User: What chemical problem does this site on a bacterial DUF4123 domain-containing protein pose for a nanobody?

Advisor: It mixes charge with grease. Arginines and acidic residues lie among leucines, valines and phenylalanines, so a binder must cover nonpolar surface without stranding charges. Every structure and binding effect here is computed, not measured.

User: Here are the sequences, each numbered sequentially rather than by an antibody scheme.

Target: MHDAVERVLWSAGSQSQSKVFVILDSARDDIIYPRLAESDAQKGSLLIGDQARELAAVAPYLVELDQEDPFTQWLLDQGWGKSWGIFAESEATFIELRHHLRSFLRVGDENGKTLFFRYYDPRVIRVFFPICDSAQLRTMFGPVKQYFVEGEEGKTLIQYSMRDNKLVQNIIQL

Starting nanobody: QVQLVESGGGLVQVGGSLRLSCVVSGSISFSIEEGWYRQAPGKRREMVADIDQLGLIDYAGSVKGRFTISRDNAKKTSYLQMNNVKPEDTGVYYCRLISEGLYWGQGTQVTVSS

A model of the two together, with the target as the first chain:
Amino acid sequence: MHDAVERVLWSAGSQSQSKVFVILDSARDDIIYPRLAESDAQKGSLLIGDQARELAAVAPYLVELDQEDPFTQWLLDQGWGKSWGIFAESEATFIELRHHLRSFLRVGDENGKTLFFRYYDPRVIRVFFPICDSAQLRTMFGPVKQYFVEGEEGKTLIQYSMRDNKLVQNIIQL
Amino acid sequence: QVQLVESGGGLVQVGGSLRLSCVVSGSISFSIEEGWYRQAPGKRREMVADIDQLGLIDYAGSVKGRFTISRDNAKKTSYLQMNNVKPEDTGVYYCRLISEGLYWGQGTQVTVSS
Repeated sequence: MHDAVERVLWSAGSQSQSKVFVILDSARDDIIYPRLAESDAQKGSLLIGDQARELAAVAPYLVELDQEDPFTQWLLDQGWGKSWGIFAESEATFIELRHHLRSFLRVGDENGKTLFFRYYDPRVIRVFFPICDSAQLRTMFGPVKQYFVEGEEGKTLIQYSMRDNKLVQNIIQL
Repeated sequence: QVQLVESGGGLVQVGGSLRLSCVVSGSISFSIEEGWYRQAPGKRREMVADIDQLGLIDYAGSVKGRFTISRDNAKKTSYLQMNNVKPEDTGVYYCRLISEGLYWGQGTQVTVSS
């Protein structure tokens, strides 16, 4: 279990008004979906309709995390550094945050083709956030106060937030 | 009806090269991710390489620098180029597609002989 990651996610200031979530990519490892399905954590697929059913075992899931939950400990112990997902801090309800996170899951290219945006992949978001303009940052953050993303090989924890319409990045060595 | 068919497996000597192909038949409107997985005897199936709709590629640490995934969208085919193969690369290789549904190929055997 990564105690240092846990302390950052549940720092006293961030927990007073906020909840911690993971956007968990079940496609990364076959053990993710069964463990998530067994857990008592509040969770929901970011997909809807037929796709949510057809892709249940490989879908991105929003999961509200409780620091004391065995699922949380398992997730940090098994998944950190393996690109299983990204974390978010927000005061939004689960339903509000899920709605927000779904709103940019699909994007259009210059030819009108719909593309699936895997922002919940640490490898994607680490490249994307630094090149965002202010409108893109506002879209991605919305009700999210901070995103927490593993660095390469899980050697760092990167905190992303927005201040004055600009990205703020704080890198923590683990 | 979407189907994935792997080909190109076989026997290869240590240090040699082999190229696997995965052809997607049927209609898909988009893909989220295409990937190659392998399963050695007595082990869990593991990711080898994947490539997403935007061309972002990832490799397992054990194959990085030796294997290359690529995609030919016109032929609806993904490739896994295996260079400098090692005995631990022996296993059944599967392609996987995440699109409107989750699809797996039946697998192709790769055996690395010393």

Would F30I, D52W and R96A together hurt predicted binding?

Advisor: Yes, they're predicted to hurt badly. The binder's Asp52 had a salt bridge to target Arg118, its Arg96 hydrogen-bonded to Ala27's backbone, and its Phe30 grazed Gln51. The variant has no reliable placement, so no single swap can be blamed. The starting design remains the current lead.

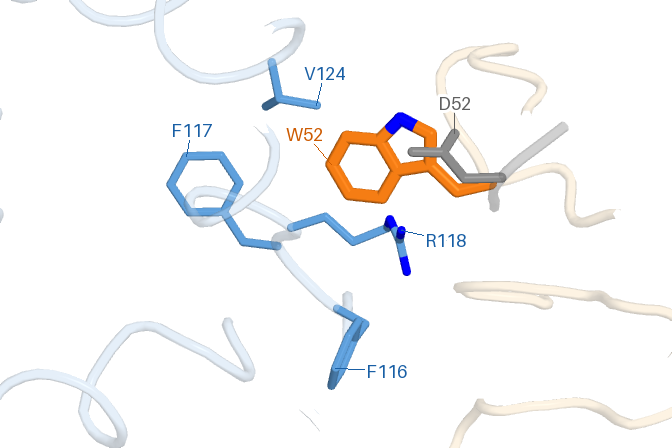
D52W beside target Phe116, Phe117, Arg118 and Val124, with the old side chain gray, the new one orange and target residues blue. These views use one predicted model apiece and draw its polar contacts as dashes; the text counts only contacts that most of the models share.

User: Are L54I, D58L and S99V expected to favour binding or disfavour it?

Advisor: They're predicted to disfavour it, so they're dropped. In CDR2, Ile54 loses leucine's steady contact with target Leu115, and Leu58 touches target Arg123 without aspartate's salt bridge. Val99, like serine, hardly reaches the target. Either loss could outweigh the contacts gained elsewhere.

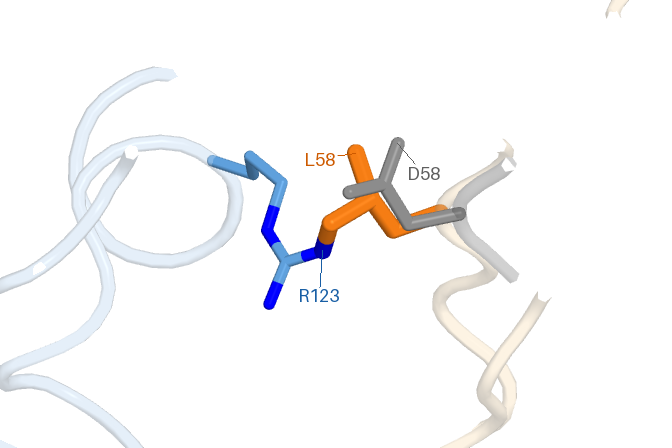
D58L beside target Arg123.

User: Is the nanobody predicted to be a worse binder after F30E and E33L?

Advisor: No, it's predicted to bind better, and this becomes the current lead. In CDR1, Glu30 replaces a glancing contact with a salt bridge to target Arg106. Leu33 gives up glutamate's bridge to target Arg28 and rests against Arg118, while binder Asp58 switches its bridge from Arg123 to Arg28. This step can't divide the credit.

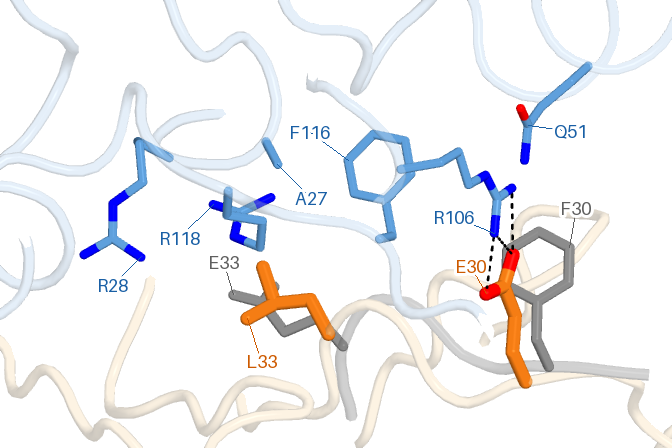
F30E and E33L among target Arg28, Gln51, Arg106, Phe116 and Arg118.

User: Is I98V worth synthesizing if my goal is tighter predicted binding?

Advisor: No, it's predicted to bind worse, so Ile98 stays. Both side chains at this CDR3 position meet target Leu55 and Val58. The contacts don't explain the drop, though valine, one carbon smaller, may fill the space less well.

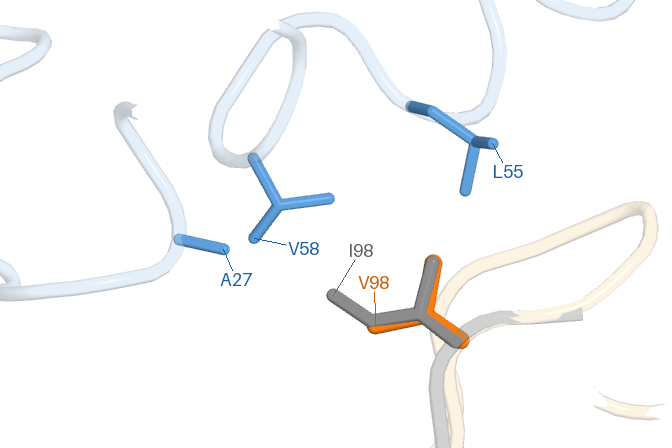
I98V beside target Ala27, Leu55 and Val58.

User: Would I32K hurt?

Advisor: Yes, the predicted loss is large, and Ile32 stays. Isoleucine lies against target Phe116. Lysine keeps that contact, reaches Leu55 and hydrogen-bonds to Gln51, but brings positive charge near the target's Arg106. Repulsion plausibly outweighs the additions.

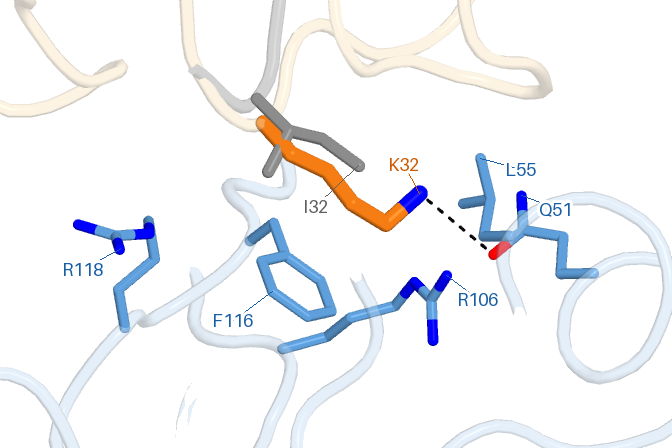
I32K among target Gln51, Leu55, Arg106 and Phe116.

User: Does Q53P favour modelled binding or disfavour it?

Advisor: It's predicted to favour it, and joins the current lead. This CDR2 glutamine touched target Leu115 and hydrogen-bonded to Phe116's backbone. Proline loses the bond but nestles against both residues, and its nonpolar ring may also steady the loop. Elsewhere, binder Glu30 reaches Phe116, and framework Arg44 gains a bridge to target Asp30.

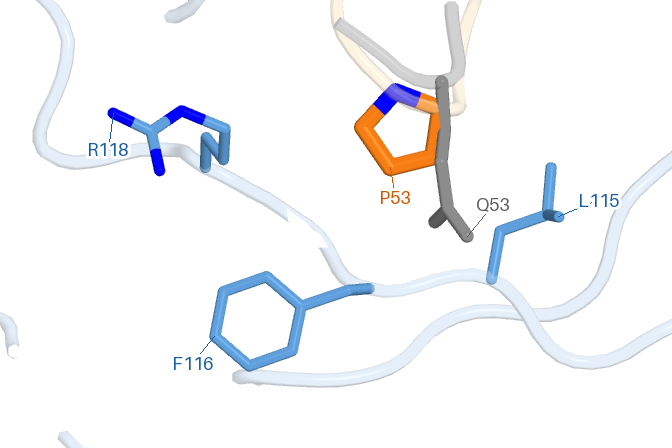
Q53P beside target Leu115, Phe116 and Arg118.

User: Is computed binding worse after I32S and D50Y?

Advisor: Yes, far worse in the prediction, so neither is kept. Serine removes the nonpolar bulk that covered target Phe116, and tyrosine removes the CDR2 charge paired with target Arg28. Either could matter, but the variant has no dependable bound position to inspect.

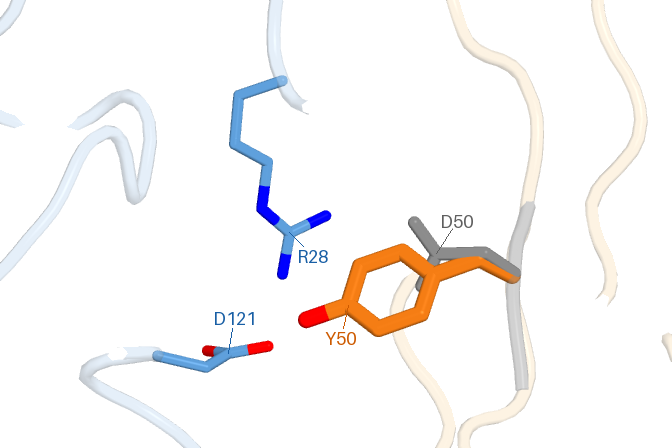
D50Y beside target Arg28 and Asp121, with the variant laid onto the earlier design's pose.

User: Is the reversal E30F worth making?

Advisor: No, it's expected to bind worse, so Glu30 stays. Phenylalanine touches target Arg106 and Phe116 but can't reproduce glutamate's bridge to Arg106 or its hydrogen bond to Gln51. Binder Arg44 also loses its bridge to target Asp30. This lone swap suggests that glutamate contributed to the earlier paired gain.

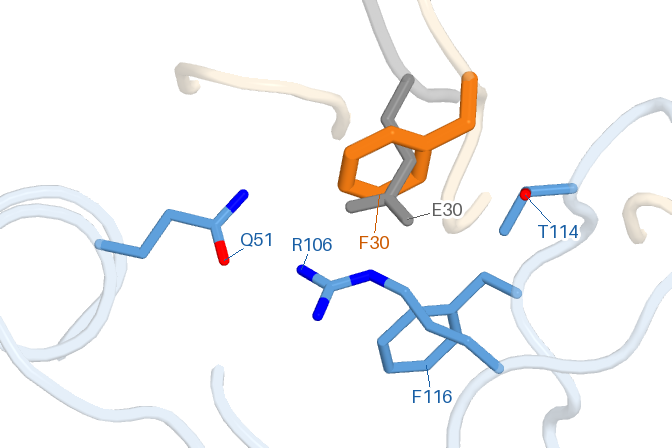
E30F among target Gln51, Arg106, Thr114 and Phe116.

User: Would L54F hurt?

Advisor: No, it's predicted to have no real effect, and the current lead stands. Leucine already contacts target Leu115 and Phe117. The larger ring keeps both and adds Val107, without a clear predicted benefit.

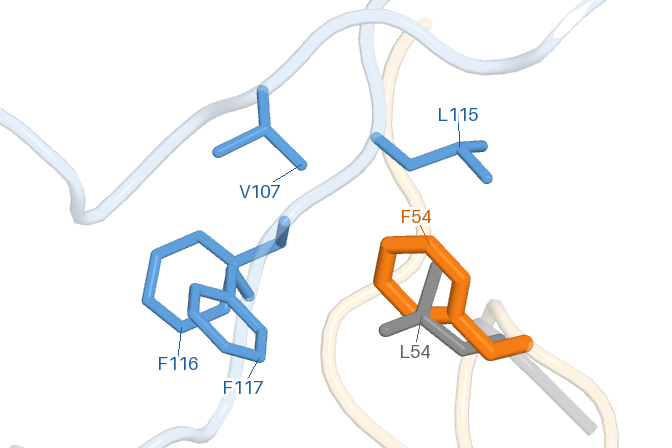
L54F beside target Val107, Leu115 and Phe117.

User: Is L54F combined with D58S and G101K expected to favour binding?

Advisor: Yes, the prediction improves, and all three enter the current lead. Phe54 again adds target Val107. Ser58 gives up the bridge to Arg28 but hydrogen-bonds to target Arg123. In CDR3, Lys101 lies against target Glu54, whereas glycine only brushed Leu55, and Ser99 gains a backbone hydrogen bond to Gln51. Since L54F alone changed little, the gain probably involves one or both of the other swaps.

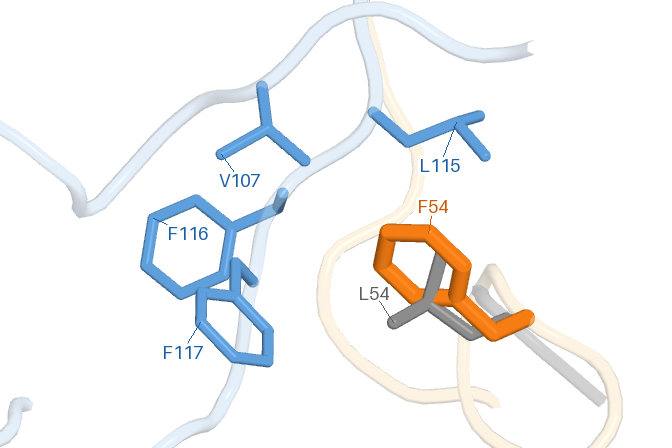
L54F beside target Val107, Leu115, Phe116 and Phe117.

User: Is the binder predicted to be worse after L33W?

Advisor: Yes, it's predicted to bind far worse, so Leu33 stays. Tryptophan keeps leucine's contact with target Arg118 and adds Ala27 and Arg28, but binder Leu102 comes off Val58. The bulky ring may crowd the interface.

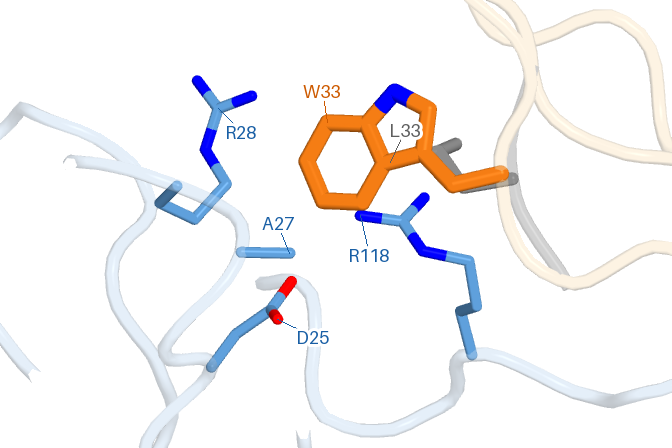
L33W among target Asp25, Ala27, Arg28 and Arg118.

User: Is L102Y worth synthesizing?

Advisor: No, it's expected to bind worse, and is dropped. This CDR3 leucine covers target Val58. Tyrosine also reaches Leu55, but binder Ser99 loses its backbone bond to Gln51, so the ring may nudge the loop out of place.

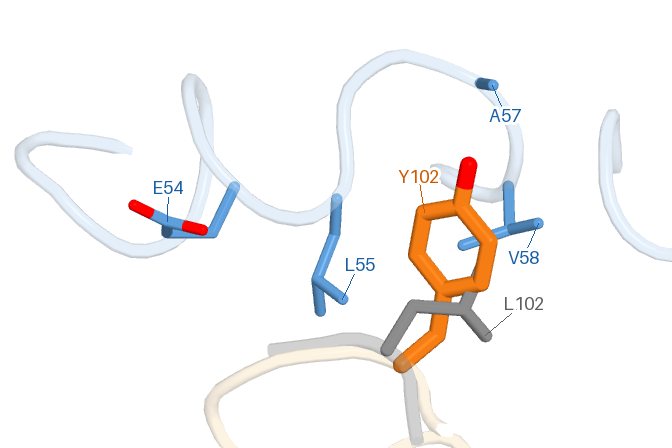
L102Y beside target Glu54, Leu55, Ala57 and Val58.

User: Would L102Y hurt when paired with S99I?

Advisor: Yes, the pair is predicted to hurt, so neither is kept. Tyr102 spreads from target Val58 onto Leu55 and Ala57, while Ile99 only skims Gln51 and Leu55. Target Gln51 loses its hydrogen bonds to both binder positions 99 and 30, which the wider contact apparently can't offset.

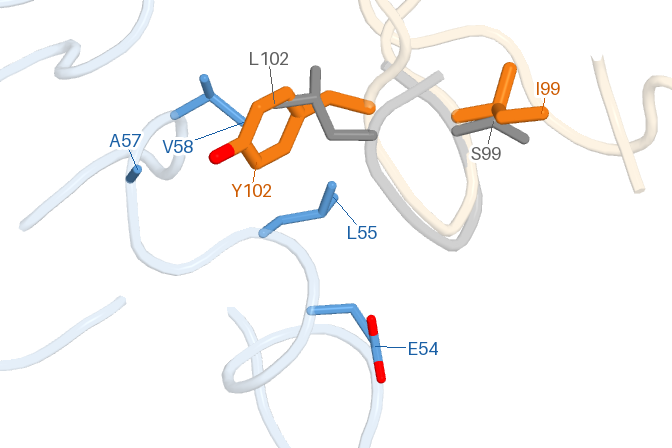
S99I and L102Y near target Glu54, Leu55, Ala57 and Val58.

User: Does S31N favour predicted binding or disfavour it?

Advisor: Neither, the prediction suggests, so Ser31 stays. Both small polar residues at this CDR1 position scarcely touch target Phe116, presumably leaving little to gain or lose.

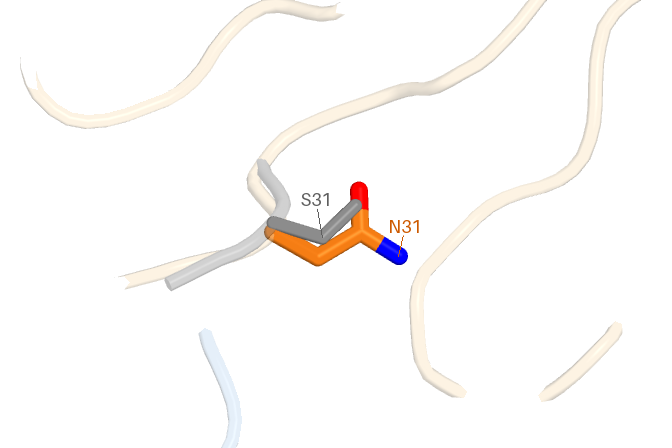
S31N, with no target residue close enough to be drawn.

User: Is the binder expected to be worse after L33R?

Advisor: Yes, it's predicted to be far worse, and Leu33 stays. Arginine replaces leucine's contact on target Arg118 with a bridge to Asp25, but sits near the positive Arg28 and Arg118. Binder Asp52 gains a bridge to Arg118, yet the binder's Arg44, Pro53 and Phe54 each lose a contact. Repulsion and bulk may both contribute.

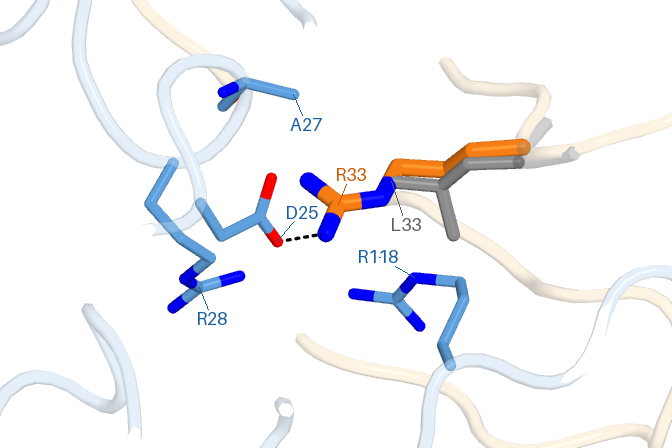
L33R among target Asp25, Ala27, Arg28 and Arg118.

User: Which design comes out best overall?

Advisor: The one carrying F30E, E33L, Q53P, L54F, D58S and G101K. It's predicted to bind far better than the start, with a confidently modelled interface.

Final nanobody: QVQLVESGGGLVQVGGSLRLSCVVSGSISESILEGWYRQAPGKRREMVADIDPFGLISYAGSVKGRFTISRDNAKKTSYLQMNNVKPEDTGVYYCRLISEKLYWGQGTQVTVSS

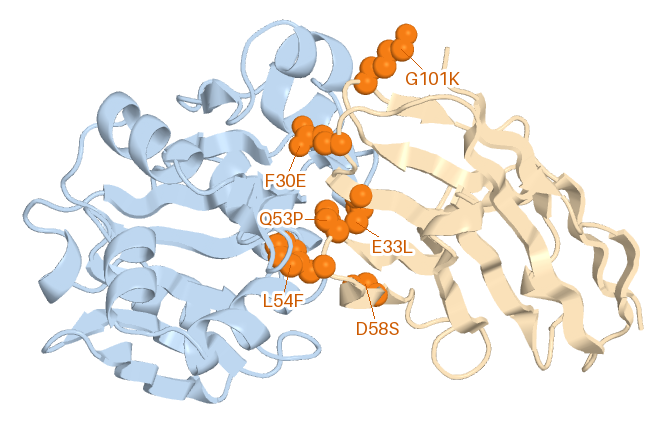
The final complex, with the target pale blue, the binder pale orange and side chains that differ from the start as orange spheres.

User: So what does this target want from a binder?

Advisor: The predictions favour nonpolar side chains of the right size, flanked by matched polar partners. On the target's strand around Leu115 and Phe116, that means binder Ile32, Pro53, and leucine or phenylalanine at 54. Binder Ile98 and Leu102 cover the helical Leu55 and loop Val58, and a compact Leu33 rests on Arg118.

Around these, they favour binder Glu30 facing Arg106 and Gln51. The best design also pairs binder Asp50 with Arg28, Arg44 with Asp29, Ser58 with Arg123, Ser99 with Gln51 and Lys101 with Glu54, though none of these is tested alone.

They disfavour positive charge at binder positions 32 and 33, tryptophan at 33, tyrosine at 102 and shrinking Ile98. Extra contacts don't guarantee a predicted gain, especially when they bring like charges together or cost existing bonds.